# A minibinder against receptor-transporting protein 4-like

The target is receptor-transporting protein 4-like from ray-finned fish (Actinopteri), possibly a single domain of it.

Target sequence: MLNQEWISIFQSKICDLNKGHRWWIEFDNSIEVDQQAAGWQQYIRKAFAWFSCTMCRNTWASAQVPVVFHMQLNQAQGQGTVKVRWYKQKCRKCQNANFEEPQIKRDNVEVLLDKLMEKILSKCYNENTGEKNRSFYVEGEREGPHEKAHCEACFKGICQRTT

Starting design: QNLMDELQAELTPEEFNLFMDAIRIIARIGESGREPARRLARRFPRESLRIQLRLIRENNVDENFQLLKEVIEEVLAEEEAEEAAQ

Folding the sequences together gives this model.
């Protein structure tokens, strides 16, 4: 379920676009990378998130958590919909660990949703933002320790998908 | 209950945000994040660094937090040596 923090930030940012259409965001664990329905647009971004094991209290951080957005502007109804999901990870220290939900802090949610606004403009409204934004990843970027058995995105074969 | 909750309870909001920045850098670039994390660590009061170190040591943490722990240990040792030399 999508918490109120995500919804509040999304509504603030979509309002600032001033397009006059109603937009909604909802969590939808049934969406998958490259499986958007006809007429839907896709945007994928890797996020920083924090994880805690529910079995042993192991704590880890990852900058490689895929977050997938599917977006549609229904012109006839004047309504836009965003569906979002994220991918899970499991503890490397426990046998038979569960996949855990990422904890994505407000600052990181704001970055994700800022970029979503750019993609909504370009893909749903055909407006280029005059983008000069090359700047947020660091030279030499790599994933931290990354075992495929512990990554839901890798189980689904989408770990390297970034666009 | 978990490390994040414990840090939020014992650090000021500003200190917590700096900690999050440090671990985010390390999670993104690994060993290359050591030097920028050191620069962030020097912005904390030493008491805050001691709290962070205690909490990390009391929890079961991954390699990223282990690297940050090493950075904090090094900064504390350096600052204590600098003070003793005054």
């Amino acid at each position: 379920m999508l918490n109120q923090e995500w919804i509040s930030i999304f509504q603030s940012k979509i309002c600032d676009l001033n397009k006059g259409h109603r937009w909604w965001i909802e969590f939808d664990n049934s969406i998958e990378v490259d499986q958007q329905a006809a007429g839907w647009q896709q945007y994928i971004r890797k996020a920083f998130a924090w994880f805690s094991c529910t079995m042993c209290r192991n704590t880890w951080a990852s900058a490689q958590v895929p977050v997938v957005f599917h977006m549609q502007l229904n012109q006839a109804q004047g309504q836009g919909t965003v569906k979002v999901r994220w991918y899970k990870q499991k503890c490397r220290k426990c046998q038979n660990a569960n996949f855990e939900e990422p904890q994505i802090k407000r600052d990181n949610v704001e970055v994700l949703l800022d970029k979503l606004m750019e993609k909504i403009l370009s893909k749903c409204y055909n407006e280029n933002t005059g983008e000069k934004n090359r700047s947020f990843y660091v030279e030499g970027e790599r994933e931290g320790p990354h075992e495929k058995a512990h990554c839901e995105a890798c189980f689904k074969g989408i770990c390297q998908r970034t666009t | 209950q978990n490390l994040m909750d414990e840090l939020q309870a014992e650090l000021t909001p500003e200190e917590f945000n700096l900690f999050m920045d440090a671990i985010r850098i390390i999670a993104r670039i690994g060993e290359s994040g050591r030097e920028p994390a050191r620069r962030l660590a020097r912005r904390f009061p030493r008491e805050s660094l001691r709290i962070q170190l205690r909490l990390i040591r009391e929890n079961n943490v991954d390699e990223n937090f282990q690297l940050l722990k090493e950075v904090i240990e090094e900064v504390l040792a350096e600052e204590e040596a600098e003070e003793a030399a005054q």

The design is an 86-residue helical minibinder. Its first two helices lie against the target's strand residues F48 and W50, while a loop around binder D62 pairs backbone to backbone with target T59. Binder R24 and R28 reach toward target N108 and E141, respectively. Every structure and binding outcome here is computed from modeled complexes, not measured. Each trial is compared with the working design, the best one up to that point.

## The helices and the loop

Trial 1, L3P+A27G, comes out far behind in the prediction. Binder L3 had rested on target W50 and T59, and binder A27 on target F48, A61 and S62. The variant has no reliable placement. Proline and glycine both tend to destabilize helices, a possible cause, though their effects cannot be separated.

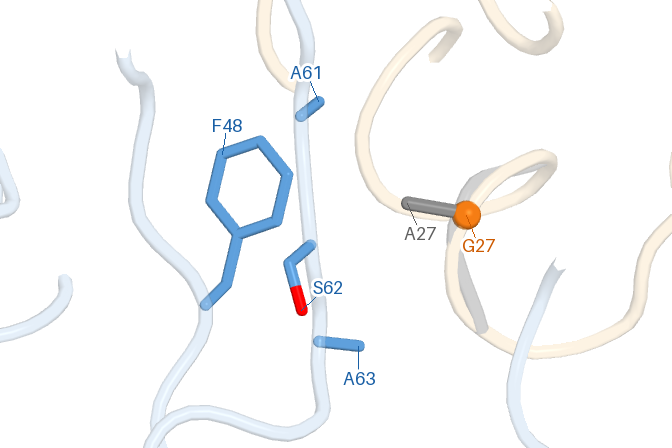
A27G overlaid on the earlier pose near target F48, A61, S62 and A63, with the old side chain gray, the new one orange and target residues blue. Dashes in these pictures mark polar contacts in a single prediction; a bond that most other predictions lack is treated as absent in the text.

In trial 2, R28M+V61L is predicted to bind more weakly. Binder R28 had touched target A63 and Y137 and formed a salt bridge with E141, while binder V61 hydrogen-bonded through its backbone to target K93. Methionine keeps much of arginine's reach without its charge, but the pose is too uncertain to show which replacement costs more.

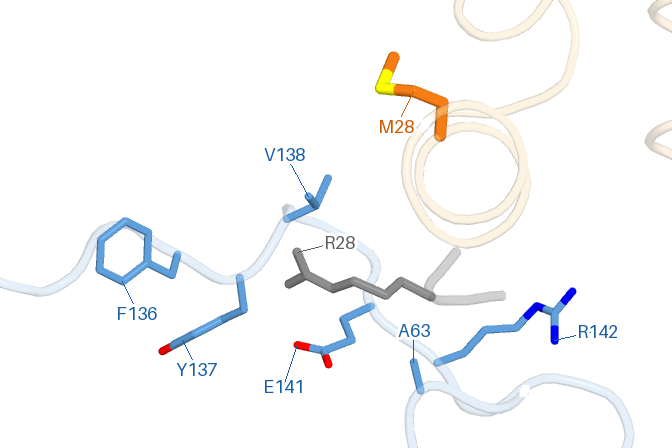
R28M overlaid on the earlier pose, with target A63, Y137, E141 and their neighbors.

Trial 3, L7F+N60F, underperforms in silico. Binder L7 had leaned on target W50, and binder N60 had touched target N58 and hydrogen-bonded to T59 and K93. The complex cannot be modeled with confidence. The rings may crowd these sites, and phenylalanine offers no side-chain hydrogen bond.

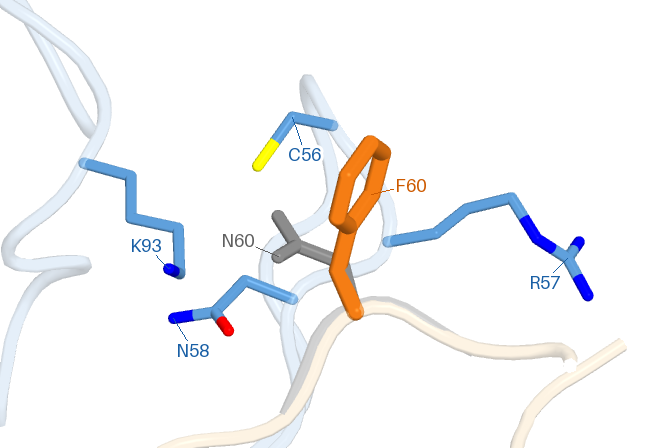
N60F beside target C56, R57, N58 and K93.

Trial 4, Q1M+R24M, comes out far ahead in the prediction and becomes the working design. Binder position 1 gives up a backbone hydrogen bond to target R57 and now only grazes it. Position 24 stays on target F48 but loses its hydrogen bond to N108. Binder M4 gains target T59 and leaves K105, binder D21 forms a salt bridge with that lysine, and binder L3 and F19 leave target W50. Removing a positive charge near the lysine may help, although neither replacement is tested alone.

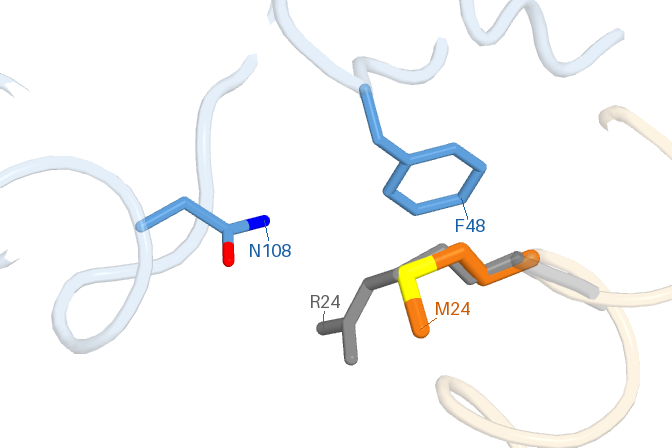
R24M with target F48 and N108.

## The end of the second helix

In trial 5, I23L+R28I is far inferior by the score. Binder I23 had only brushed target F48 and A61. Binder R28 had contacted target A63, paired with E141 and made a backbone hydrogen bond to R142. No dependable pose emerges, so new contacts cannot be read.

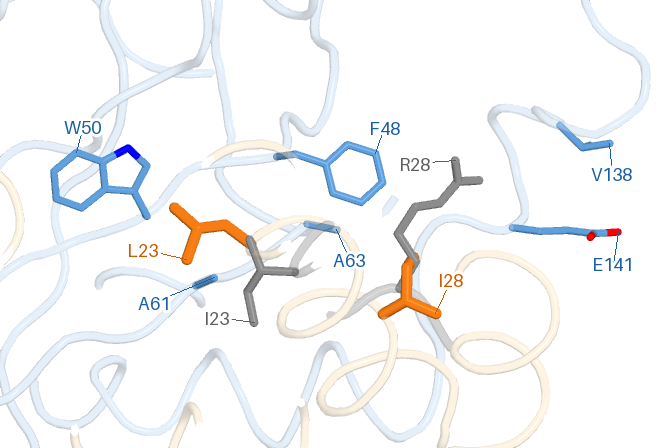
R28I and I23L with target F48, W50, A61, A63, V138 and E141.

Trial 6 takes R28I alone, and it too falls far behind in the prediction. The isoleucine finds no stable partner and the binder shifts. Its I23 gains target F48, but its M4, A27 and N60 lose target T59, A61 and N58, respectively. A short, branched, uncharged side chain seems a poor substitute here, and this replacement could account for trial 5 by itself.

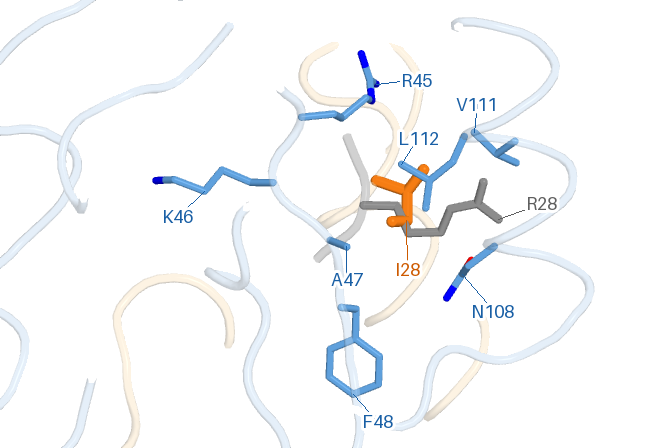
R28I with the old binder overlaid on the new pose, near target K46, F48, N108 and their neighbors.

## The strand edge and its flanks

Trial 7, D62L, is predicted to bind much more weakly. Binder D62 had made a backbone hydrogen bond with target T59 and lain against W60. Leucine instead touches target N58, R92 and K93, and binder M4 loses target T59. Leucine has the same backbone groups, so the lost pairing suggests that aspartate helps shape the loop. Its negative charge may also suit the basic residues nearby.

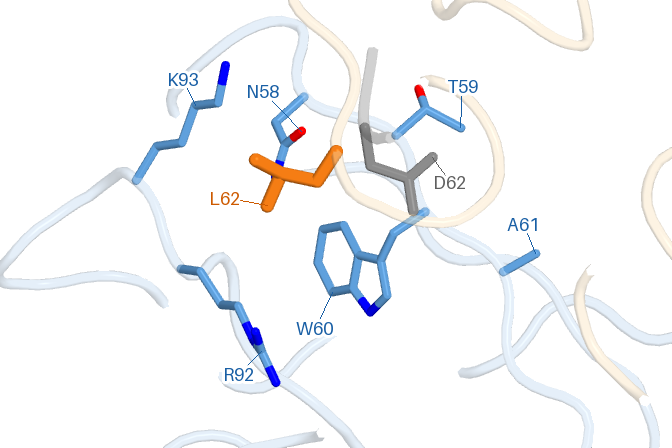
D62L among target N58, T59, W60, A61, R92 and K93.

In trial 8, N2A+E63K underperforms in silico. Binder N2 had hydrogen-bonded to target S52, which alanine hardly reaches. Binder E63 had no consistent partner in the working design, but lysine puts a positive charge near target R92. Binder M4 also loses target T59, and binder R28 its salt bridge. The missing hydrogen bond and the charge repulsion are both plausible costs.

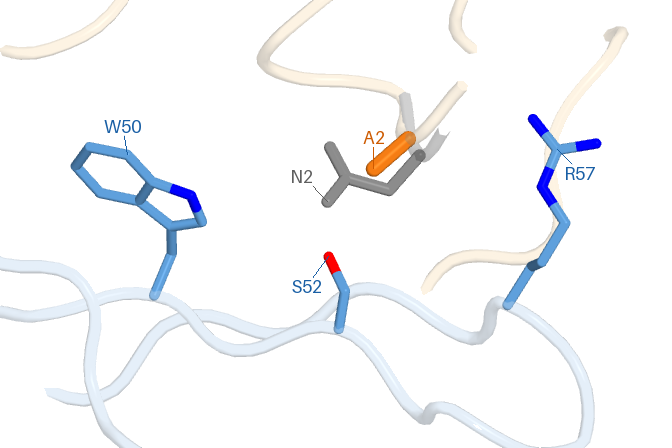
N2A near target W50, S52 and R57.

## The patch around target A63 and F48

Trial 9, R28K, comes out about level in the prediction and is not carried forward. Lysine keeps the contact with target A63 and the backbone bond to R142, but not the salt bridge with E141. That particular bridge therefore looks dispensable, and what counts may be a long, flexible, positive side chain.

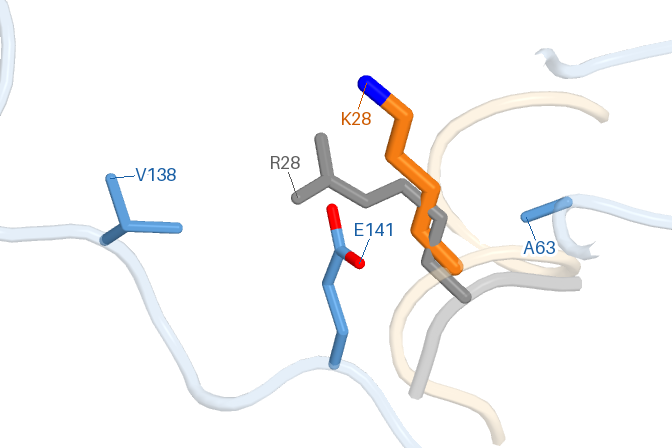
R28K with target A63, V138 and E141.

Trial 10, R28Y+N59L, is far inferior by the score. Binder N59 had no regular target contact, whereas binder R28 had engaged target A63, E141 and R142. The variant's placement is unreliable. A rigid, neutral ring at 28 would fit the earlier losses there, though leucine at 59 could also disturb the loop.

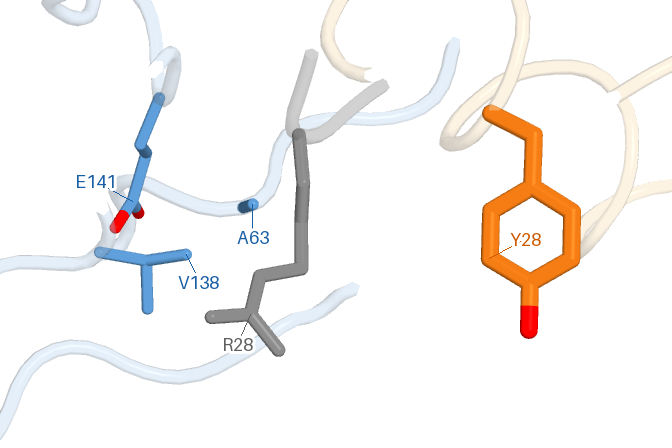
R28Y overlaid on the earlier pose, with target A63, V138 and E141.

In trial 11, I23L on its own is predicted to bind more tightly and joins the working design. Where isoleucine only skimmed target F48 and A61, leucine sits against both. Binder D62 gains a hydrogen bond to the backbone of target A61, and binder I26 a backbone bond to target R142, while binder A27 leaves target A61 and S62. Leucine branches farther from the backbone, which probably fills this hydrophobic space better. In trial 5, R28I evidently masked the benefit.

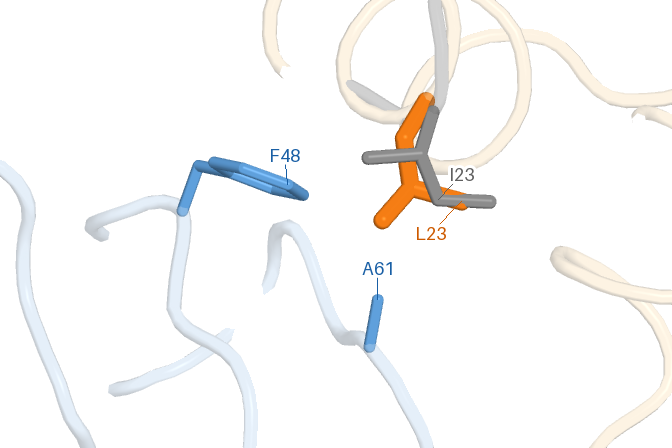
I23L against target F48 and A61.

Trial 12, R28I+V61W, lands far behind in the prediction. The binder adopts a different pose. Position 28 trades target A63, V138, E141 and R142 for P66 and Y87, and position 61 loses its backbone bond to target K93 with nothing lasting in return. Since R28I is costly alone, this says little about the tryptophan.

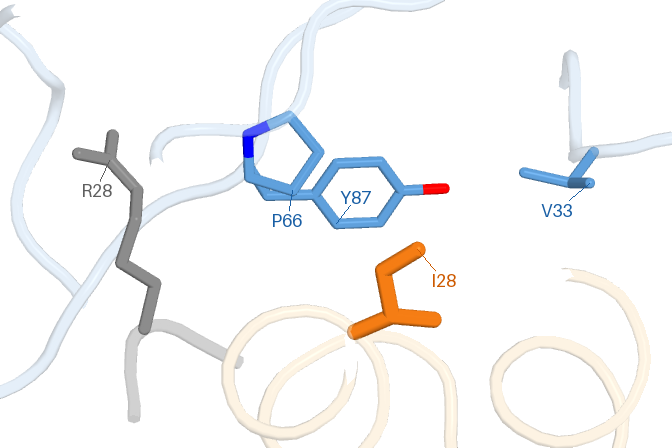
R28I with the old binder overlaid on the new pose, near target V33, P66 and Y87.

## The aromatic face and its polar rim

In trial 13, M4F+A27P underperforms badly in silico. Binder M4 had lain on target W50 and T59, while binder A27 touched target F48 and made a backbone bond to R142. No trustworthy pose results. Proline probably distorts the second helix, but the phenylalanine may contribute too.

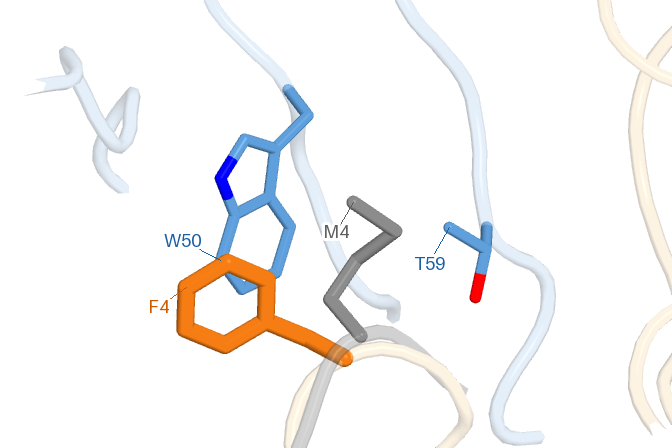
M4F overlaid on the earlier pose, with target W50 and T59.

Trial 14, M4W+M24F, is predicted to bind far more weakly. Binder W4 keeps target W50 and T59 and adds hydrogen bonds to S52 and the F51 backbone, while binder F24 stays on target F48. However, binder L23 and A27 both lose target F48, and binder D62 loses its bond to target A61. One or both rings may prop the helices away from the surface, outweighing the new bonds.

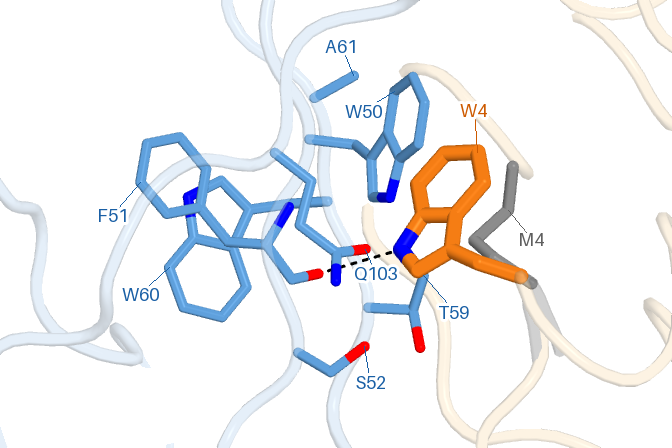
M4W with target W50, F51, S52, T59 and their neighbors.

Trial 15, M24E+I29G, outperforms the working design in silico and takes its place. Binder E24 still lies on target F48 and adds a hydrogen bond to N108, while binder N17 gains hydrogen bonds to target K105 and D107. Glycine at 29 gives up isoleucine's contacts with target G140 and E141, and binder I26, R28 and N64 lose their bonds to target R142. The polar rim may be worth more than those contacts, though the credit cannot be divided between the replacements.

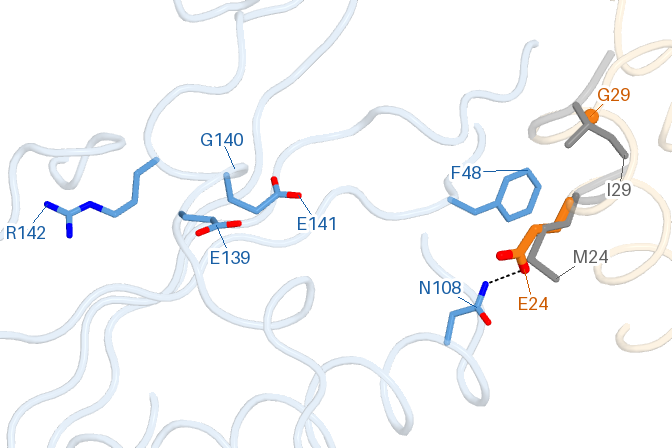
M24E and I29G with target F48, N108 and E139 through R142.

In trial 16, E24I is inferior by the score. Isoleucine keeps target F48 but cannot hydrogen-bond to N108. Binder N17 loses target D107, binder D21 its salt bridge with target K105, and binder M4 its hold on target T59. Glutamate appears to support the polar contacts around it.

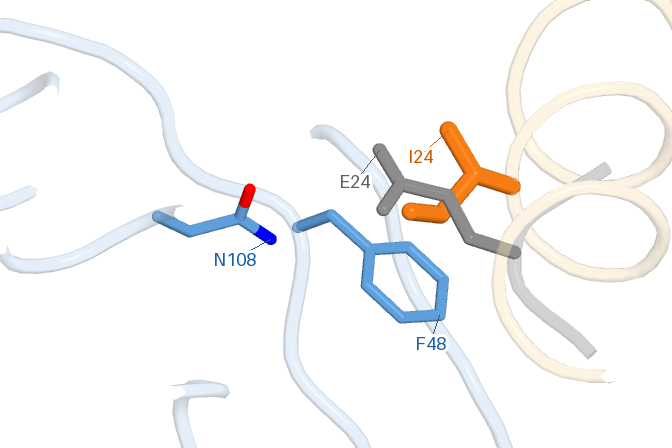
E24I with target F48 and N108.

Trial 17, M4R+F65P, comes out far behind in the prediction. Binder R4 keeps target W50 but loses T59, and binder P65 still touches target T59 and W60. Binder L3, F19 and L23 gain target W50, yet binder N17 loses its bonds to target K105 and D107, and binder D62 its bond to target A61. A charge on the hydrophobic face or a proline in the helix could each unsettle the fit.

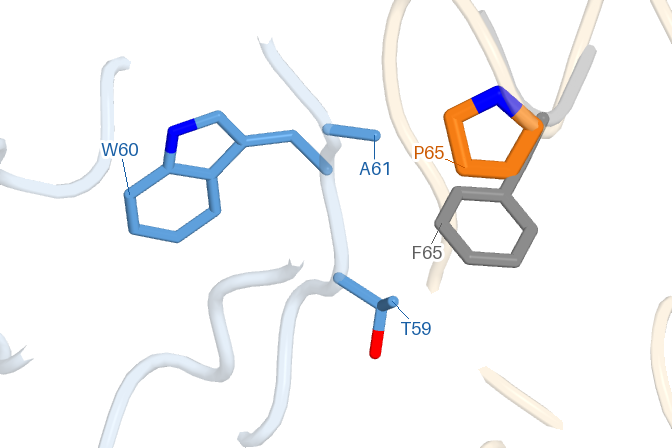
F65P with the old binder overlaid on the new pose, beside target T59, W60 and A61.

In trial 18, E24L is predicted to bind more weakly. Leucine also keeps target F48 and drops N108. Binder N17 again loses target D107 and binder R28 leaves target A63, while binder N60 and N64 gain hydrogen bonds to target K93 and R142. Together with E24I, this suggests that hydrophobic contact alone falls short here. The starting arginine also bonded to target N108, so glutamate's charge may matter as well.

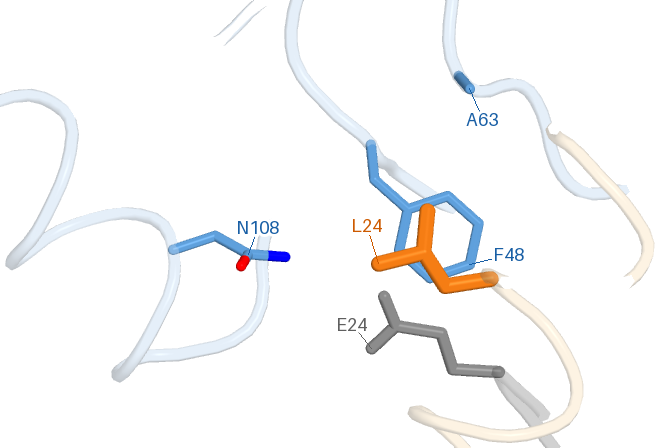
E24L with target F48, A63 and N108.

## What the target wants

The best design comes from trial 15 and carries Q1M+I23L+R24E+I29G relative to the start. It is far ahead of the start in the prediction, with a confidently modeled interface.

Final design: MNLMDELQAELTPEEFNLFMDALEIIARGGESGREPARRLARRFPRESLRIQLRLIRENNVDENFQLLKEVIEEVLAEEEAEEAAQ

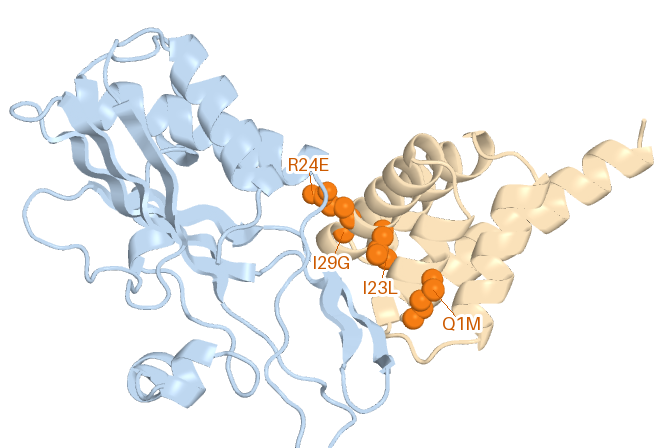
The final complex, with the target pale blue, the binder pale orange and side chains that differ from the start as orange spheres.

The predictions favor covering target F48 and W50 with modestly sized hydrophobic side chains: binder M4, M20, L23 and A27. Leucine over isoleucine at 23 is the clearest single gain. At the rim, they favor glutamate at binder 24, which lies on target F48 and bonds to N108, alongside binder N17 and D21 facing target K105 and D107.

They also favor keeping the binder's loop from N60 to D62 paired with target T59, with aspartate at 62 and binder F65 resting on target T59 and W60. Binder position 28, beside target A63, does best with arginine or lysine, even without a salt bridge.

The predictions argue against isoleucine at binder 28, leucine at 62, and branched hydrophobic residues in place of E24. Prolines in the helices, added aromatic bulk, arginine at 4 and a lysine near target R92 also look unfavorable, though each appears only in paired replacements.